Reading a designed interface: a minibinder against a putative peroxiredoxin

The target is a putative peroxiredoxin from Sphingomonadaceae, and the sequence used may be one domain of the protein. The binder is a 66-residue minibinder. Every structure and outcome described here is a computer model's prediction, and no assay has tested any of them.

Target sequence: MPDMRGLTVILTGTDPERFHAALSVAAAHAATGASTQIFLEGRAVVLLAERSPAPGDGDRHANGLPTLAEMREEATHLGVRLIACQGGMALAGLVIDALGPNVEAGGLVGLMTRLGDDRLVTL

Starting design: MTVREHMMKIIAEADVTDEQRAILEQQAENAIRRNEDEIRRSDGDPETLELFGRIARLLIYLAVAG

A model of the two together, with the target as the first chain:
Amino acid sequence: MPDMRGLTVILTGTDPERFHAALSVAAAHAATGASTQIFLEGRAVVLLAERSPAPGDGDRHANGLPTLAEMREEATHLGVRLIACQGGMALAGLVIDALGPNVEAGGLVGLMTRLGDDRLVTL
Amino acid sequence: MTVREHMMKIIAEADVTDEQRAILEQQAENAIRRNEDEIRRSDGDPETLELFGRIARLLIYLAVAG
């Protein structure tokens, strides 16, 4: 039986709406049980420290859809791993404890070393 | 009510095809297995039921999205 390949999503930039989209794609993949991770590259790590609603969260709430904060919690329960770029953390002055639960620290070389046959998507 | 009973009730009531429902049930089982320690500690607690109910609804949404 063929195994489901993993998915690695590299998230760049600081747009919370793009983070919500990355979590959505990742959650759909993780729901199958396959390995799924989002690597927050560079400045994107600040999105993990943010607690403010995303611009679209009002519409999501009104329509019974998960807000950014809800999507993050739900996606990690489905198995999505969140990896913060160590270089990005250093530049932003952030330590792992400031990034909330279920976040690992890592680097691009480590990511690519462990990538294997994962599907790779950049958002 | 247990997390399993709650999730499966939500999926049973969803407006999806029989094929989609079977996939959703498998996905819910995967989520339960992944979180078995948390569920064992807190099954039946309102906060845990709410969270896993939201996860079941997310799964349904992802099945029909796009």

The starting design sits on the target with its second and third helices, while its first helix stays clear of the surface. On helix 2, binder Gln27 packs against target Ala31, Arg34 reaches target Leu78 and Gly79, and Asn35 and Glu38 both hydrogen-bond at target His77. On helix 3, binder Arg54 forms salt bridges with target Glu73 and Glu74. Around it, Leu51, Phe52, Ile55, Leu58, Leu59, Tyr61 and Leu62 supply a mostly greasy surface that covers parts of target helices and the loop residue Leu65. This design is the first reference. Each variant below is compared with the reference of the moment, which changes only when a variant beats it.

What happens when the helix 2 residue facing target His77 becomes large and aromatic, with the swap N35F?
Result: the variant comes out far behind in the prediction, and the reference stays. Asn35 packs on target His77 and its side chain hydrogen-bonds to that residue's backbone. Phe35 isn't placed reliably by the model. A likely reason is that phenylalanine's side chain cannot make the hydrogen bond.

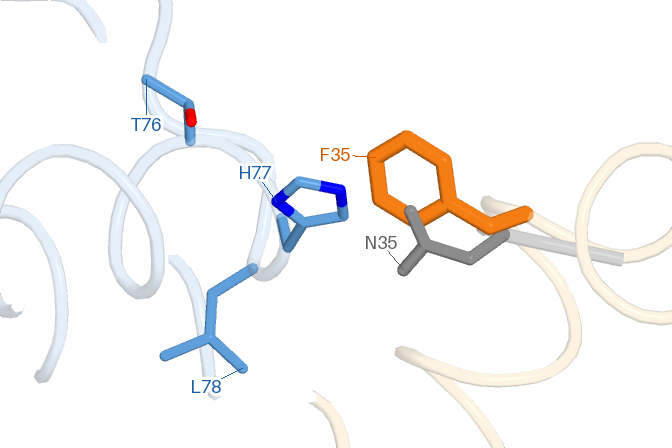
The N35F swap near target Thr76, His77 and Leu78, with the old side chain in gray, the new one in orange and the target in blue. The close-ups each come from a single predicted structure, whose polar contacts are dashed; the text counts only contacts that most of the models share.

What do three swaps do together: N30D and E38M on helix 2, and L62I on helix 3?
Result: the trio is predicted to diminish binding by a wide margin, so none of it is carried forward. Glu38 loses its hydrogen bond to target His77, and Met38 only grazes that residue. Asn30's slight touch on target Ala31 and Thr32 disappears with Asp30, while Ile62 keeps target Ala28 but not Ala27. Phe52 also loses its packing on His77, although Gln27 gains a hydrogen bond to the backbone of Ala31. The missing polar partner for His77 may matter, but the three swaps can't be separated here.

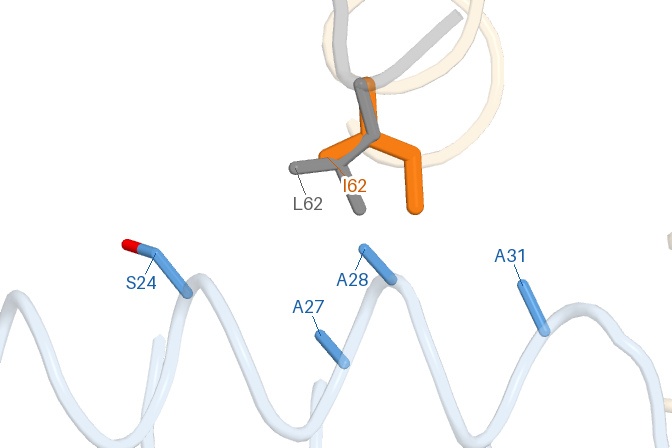
The L62I swap near target Ser24, Ala27, Ala28 and Ala31.

Can a side chain of almost the same size, but negatively charged, stand in for Asn35, as in N35D?
Result: far behind again, and the reference is unchanged. Asp35 hydrogen-bonds to target His77, but the bond to its backbone and the packing are gone. Binder Glu38 loses its own hydrogen bond to His77, and Phe52 no longer packs there. Leu58 picks up target Glu74 and Leu78, which evidently doesn't compensate. The added negative charge, one helical turn from Glu38, may be what disturbs this cluster.

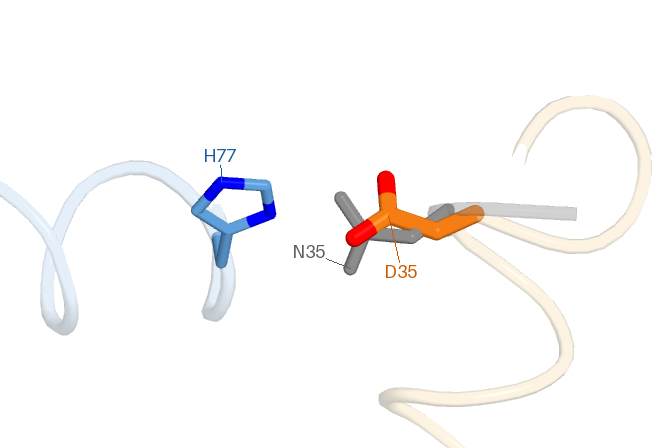
The N35D swap near target His77.

How does the reference respond to A12E on helix 1 combined with Q27A and A31V on helix 2?
Result: this variant comes out behind, and all three swaps are dropped. Position 12 has no steady target contact before or after. Ala27 still packs on target Ala31, and Val31 turns a faint touch on target Leu78 into real packing. Meanwhile, binder Arg34 loses both its packing on Leu78 and its hydrogen bond to that residue's backbone. The added valine bulk may crowd the arginine, though the combination leaves the blame unassigned.

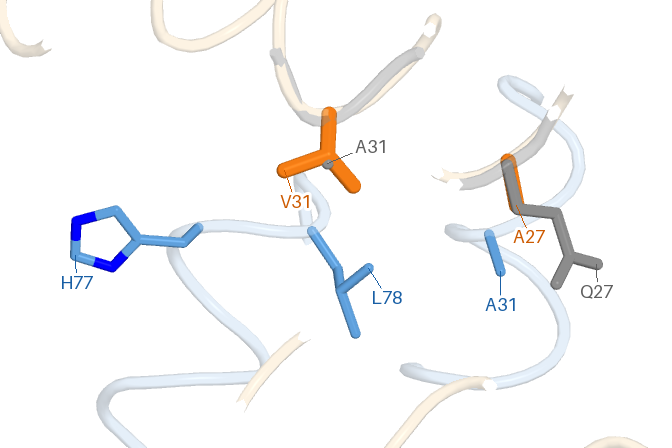
The Q27A and A31V swaps near target Ala31, His77 and Leu78.

On helix 3, what if the arginine among the target's glutamates becomes an aromatic residue, with R54Y?
Result: binding is predicted to diminish greatly, and Arg54 stays in the reference. It packs on target Glu70 and Glu74 and forms salt bridges with Glu73 and Glu74, whereas the model finds no dependable position for Tyr54. Tyrosine lacks the positive charge that suits this acidic patch, which probably explains much of the loss.

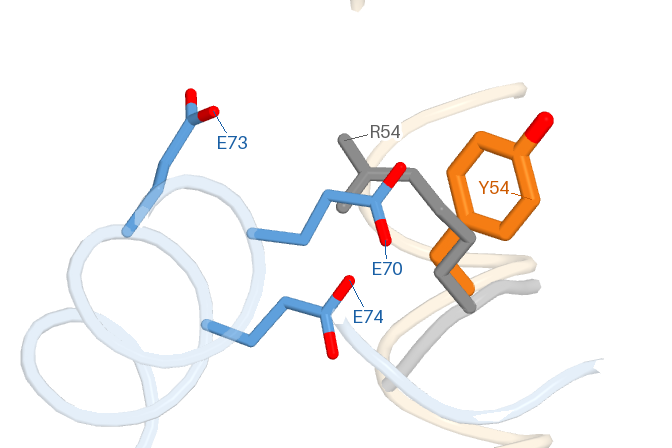
The R54Y swap near target Glu70, Glu73 and Glu74.

Would a purely greasy side chain suit the spot against target Ala31, as in Q27I?
Result: the variant comes out behind, so Gln27 remains. Both the old and new side chains pack on Ala31, so the listed contacts don't account for the drop. One possibility is that this position benefits from a long polar side chain, which isoleucine doesn't offer.

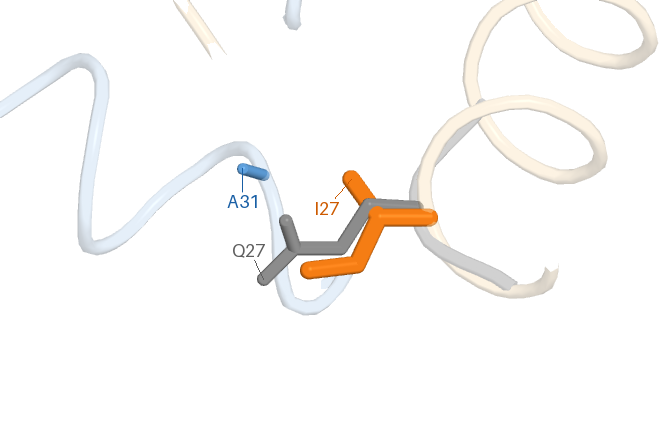
The Q27I swap near target Ala31.

What does more bulk do in the greasy part of helix 3, with L58F?
Result: the prediction puts it far behind, and the swap is not kept. Leu58 packs on target Met71 alone, while Phe58 touches Ala27, Pro66, Met71, Glu74 and Leu78. More contacts accompany a much poorer outcome, so contact alone is a weak guide here. The larger ring may simply be too big for the space, but the contacts don't prove it.

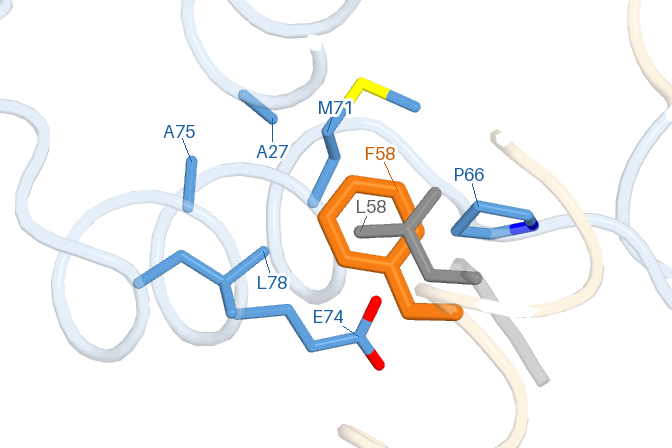
The L58F swap near target Ala27, Pro66, Met71, Glu74, Ala75 and Leu78.

If neither an aromatic ring nor a negative charge replaces Asn35, what about a long, positive side chain, N35K?
Result: predicted binding falls sharply once more, and Asn35 is retained. Its packing on target His77 and its hydrogen bond to the backbone there have no reliable replacement, because Lys35 isn't confidently placed. Lysine's length and charge seem a poor match for a role that a compact, neutral amide fills.

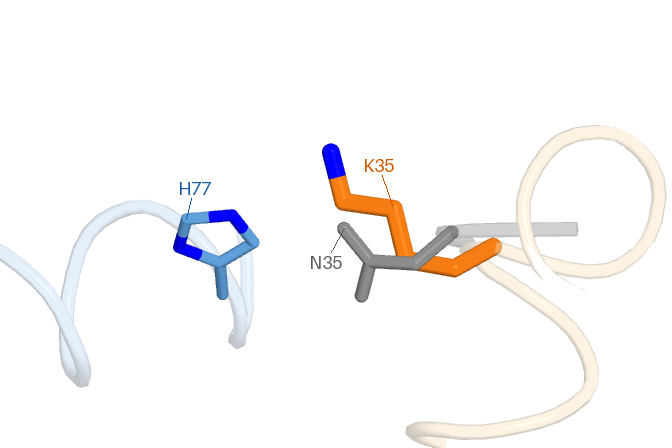
The N35K swap near target His77.

And a long, positive side chain at position 27, with Q27R?
Result: this variant comes out ahead, and Arg27 joins the reference. Before and after, the residue packs on target Ala31, so the contacts alone don't explain the gain. Arginine's greater length and its charge are plausible contributors.

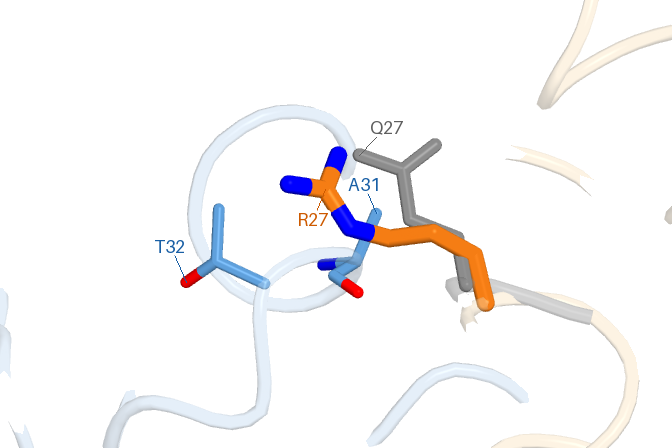
The Q27R swap near target Ala31 and Thr32.

What comes of combining I32M on helix 2, D45E in a loop and L62I on helix 3?
Result: the trio is predicted to boost binding, and all three swaps are carried forward. Positions 32 and 45 have no steady target contact in either version. Ile62 packs on target Ala27 and Ala28 just as Leu62 did. Nothing at the interface explains the improvement, and no single swap can claim it.

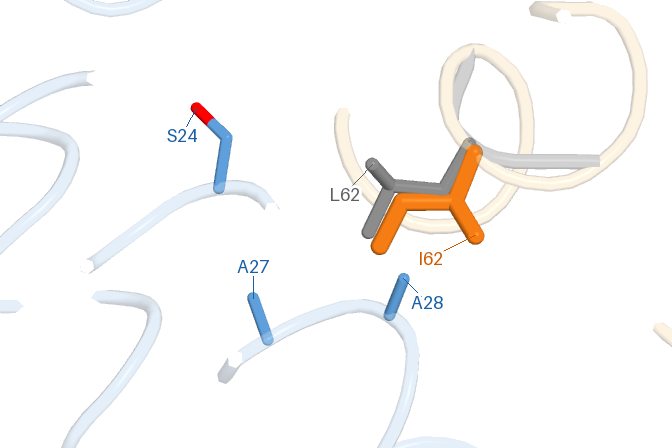
The L62I swap near target Ser24, Ala27 and Ala28.

How does helix 3 take an aromatic residue beside target Glu73 and His77, with L51Y?
Result: far behind in the prediction, leaving Leu51 in the reference. Leucine packs on both target residues, but Tyr51 has no trustworthy placement. Tyrosine is bulkier and carries a polar hydroxyl, and either feature could be unwelcome in a spot that leucine fills.

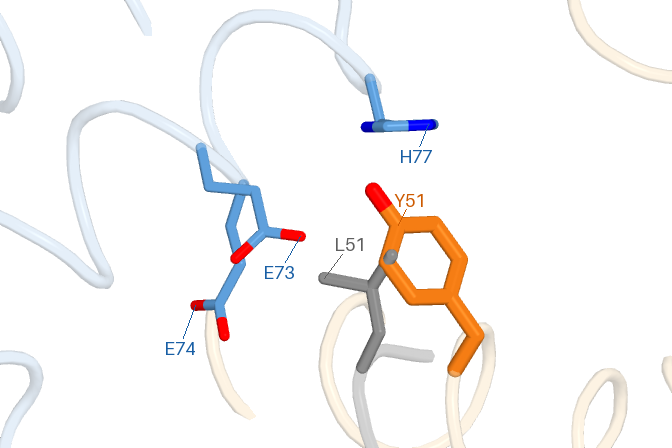
The L51Y swap near target Glu73, Glu74 and His77.

Can a side chain that is polar but uncharged do Arg54's job, as in R54Q?
Result: the variant is predicted to diminish binding strongly, and Arg54 stays. The salt bridges to target Glu73 and Glu74 vanish, and Gln54 makes only marginal contact with Glu70 and Glu74. Together with R54Y, this suggests that positive charge is what the position needs.

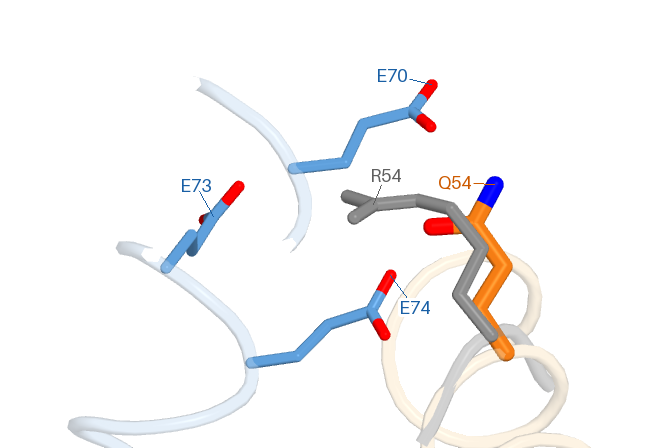
The R54Q swap near target Glu70, Glu73 and Glu74.

Does a swap near the end of helix 3, away from the target, make any difference, as in A65H?
Result: it comes out ahead, and His65 enters the reference. Neither Ala65 nor His65 has a steady target contact. Binder Leu58 does gain packing on target Glu74, but how position 65 would cause that isn't clear from the model.

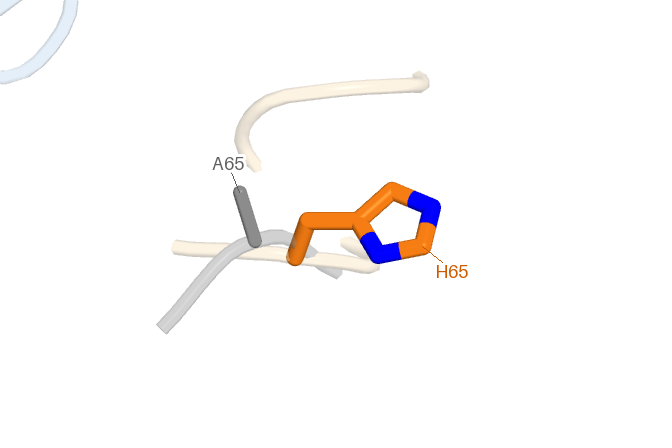
The A65H swap, with no target residue close enough to be drawn.

With Arg27 now in the reference, what does a short polar side chain do there, R27S?
Result: the variant falls far behind, and Arg27 is kept. In the current reference, Arg27 packs on target Ala31 and hydrogen-bonds to its backbone, and Ser27 does both as well. The losses lie elsewhere: Arg34 no longer packs on target Leu78, nor Leu58 on Glu74. Serine's lack of length and charge may matter beyond the contacts it keeps.

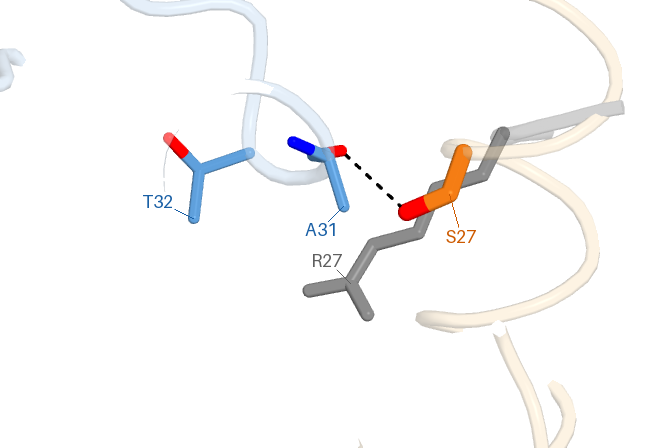
The R27S swap near target Ala31 and Thr32.

What if helix 2 takes R27E, N35D and E38M at once?
Result: predicted binding drops heavily, and the reference stands. All three original residues hydrogen-bond to the target, Arg27 at Ala31 and the other two at His77, and none of the replacements is placed with confidence. Reversing the charge at 27 may hurt, but N35D is already costly alone, so the shares can't be divided.

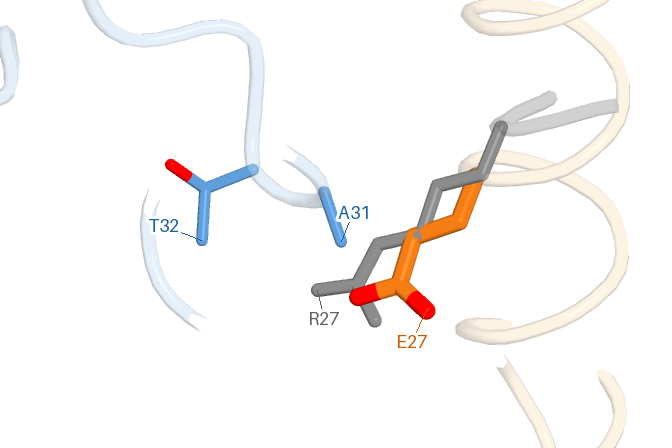
The R27E swap near target Ala31 and Thr32.

Finally for helix 2, how do R27A, M32L and E36A fare together?
Result: far behind, with no swap carried forward. Ala27 still packs on target Ala31 but loses the hydrogen bond to its backbone. Asn30 gains such a bond, and Arg34 gains one to the backbone of Leu78 while losing its packing there. Arg54 also stops packing on target Glu70 and Glu74. Positions 32 and 36 lack steady target contacts throughout. Alanine's small, uncharged side chain is a plausible weakness, though not an isolated one.

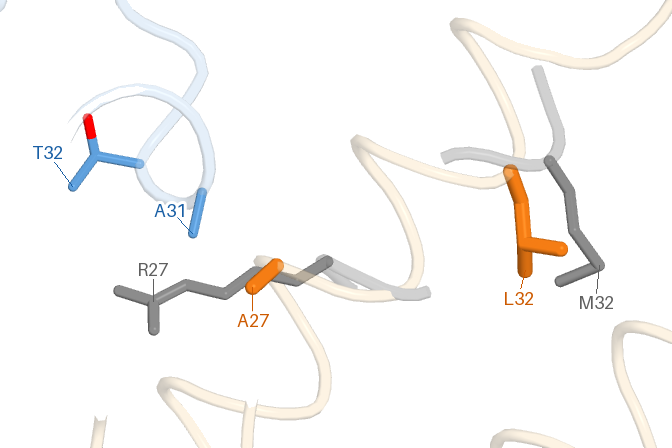
The R27A and M32L swaps near target Ala31 and Thr32.

The overall best is therefore the reference holding Q27R, I32M, D45E, L62I and A65H, predicted to be far ahead of the starting design.

Final design: MTVREHMMKIIAEADVTDEQRAILEQRAENAMRRNEDEIRRSDGEPETLELFGRIARLLIYIAVHG

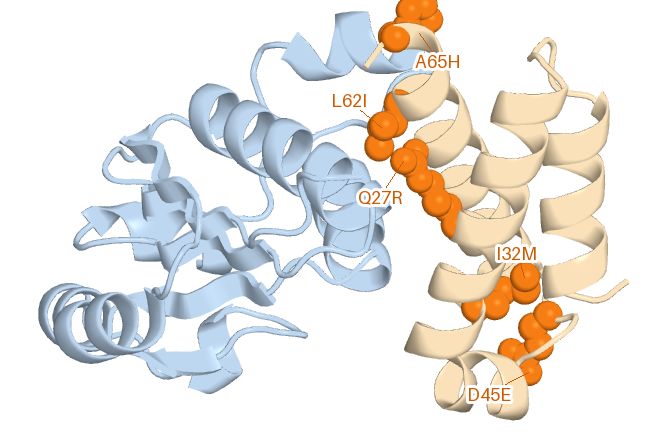
The whole final complex, with the target in pale blue, the binder in pale orange and the side chains that differ from the start as orange spheres.

What does this target want from a binder? The predictions favor two helices that combine a few exact polar contacts with modest greasy packing. Position 54 faces target Glu70, Glu73 and Glu74 and calls for a positive charge: both uncharged replacements do far worse. Position 35 calls for asparagine, since phenylalanine, aspartate and lysine each fail badly alone beside His77. Glu38 also appears worth keeping for its hydrogen bond to His77, but E38M is only seen alongside other swaps.

Position 27, against Ala31, favors arginine. Isoleucine falls behind glutamine and serine falls far behind arginine, while alanine and glutamate do poorly only in combinations. Positions 51 and 58 favor leucine over the aromatic residues tried, even when the aromatic gains contacts. Isoleucine at 62 is acceptable in the best design, but its own effect is unknown. The gain from A65H, and from a trio with two swaps off the interface, shows that predicted improvement can also come from places the contacts don't explain.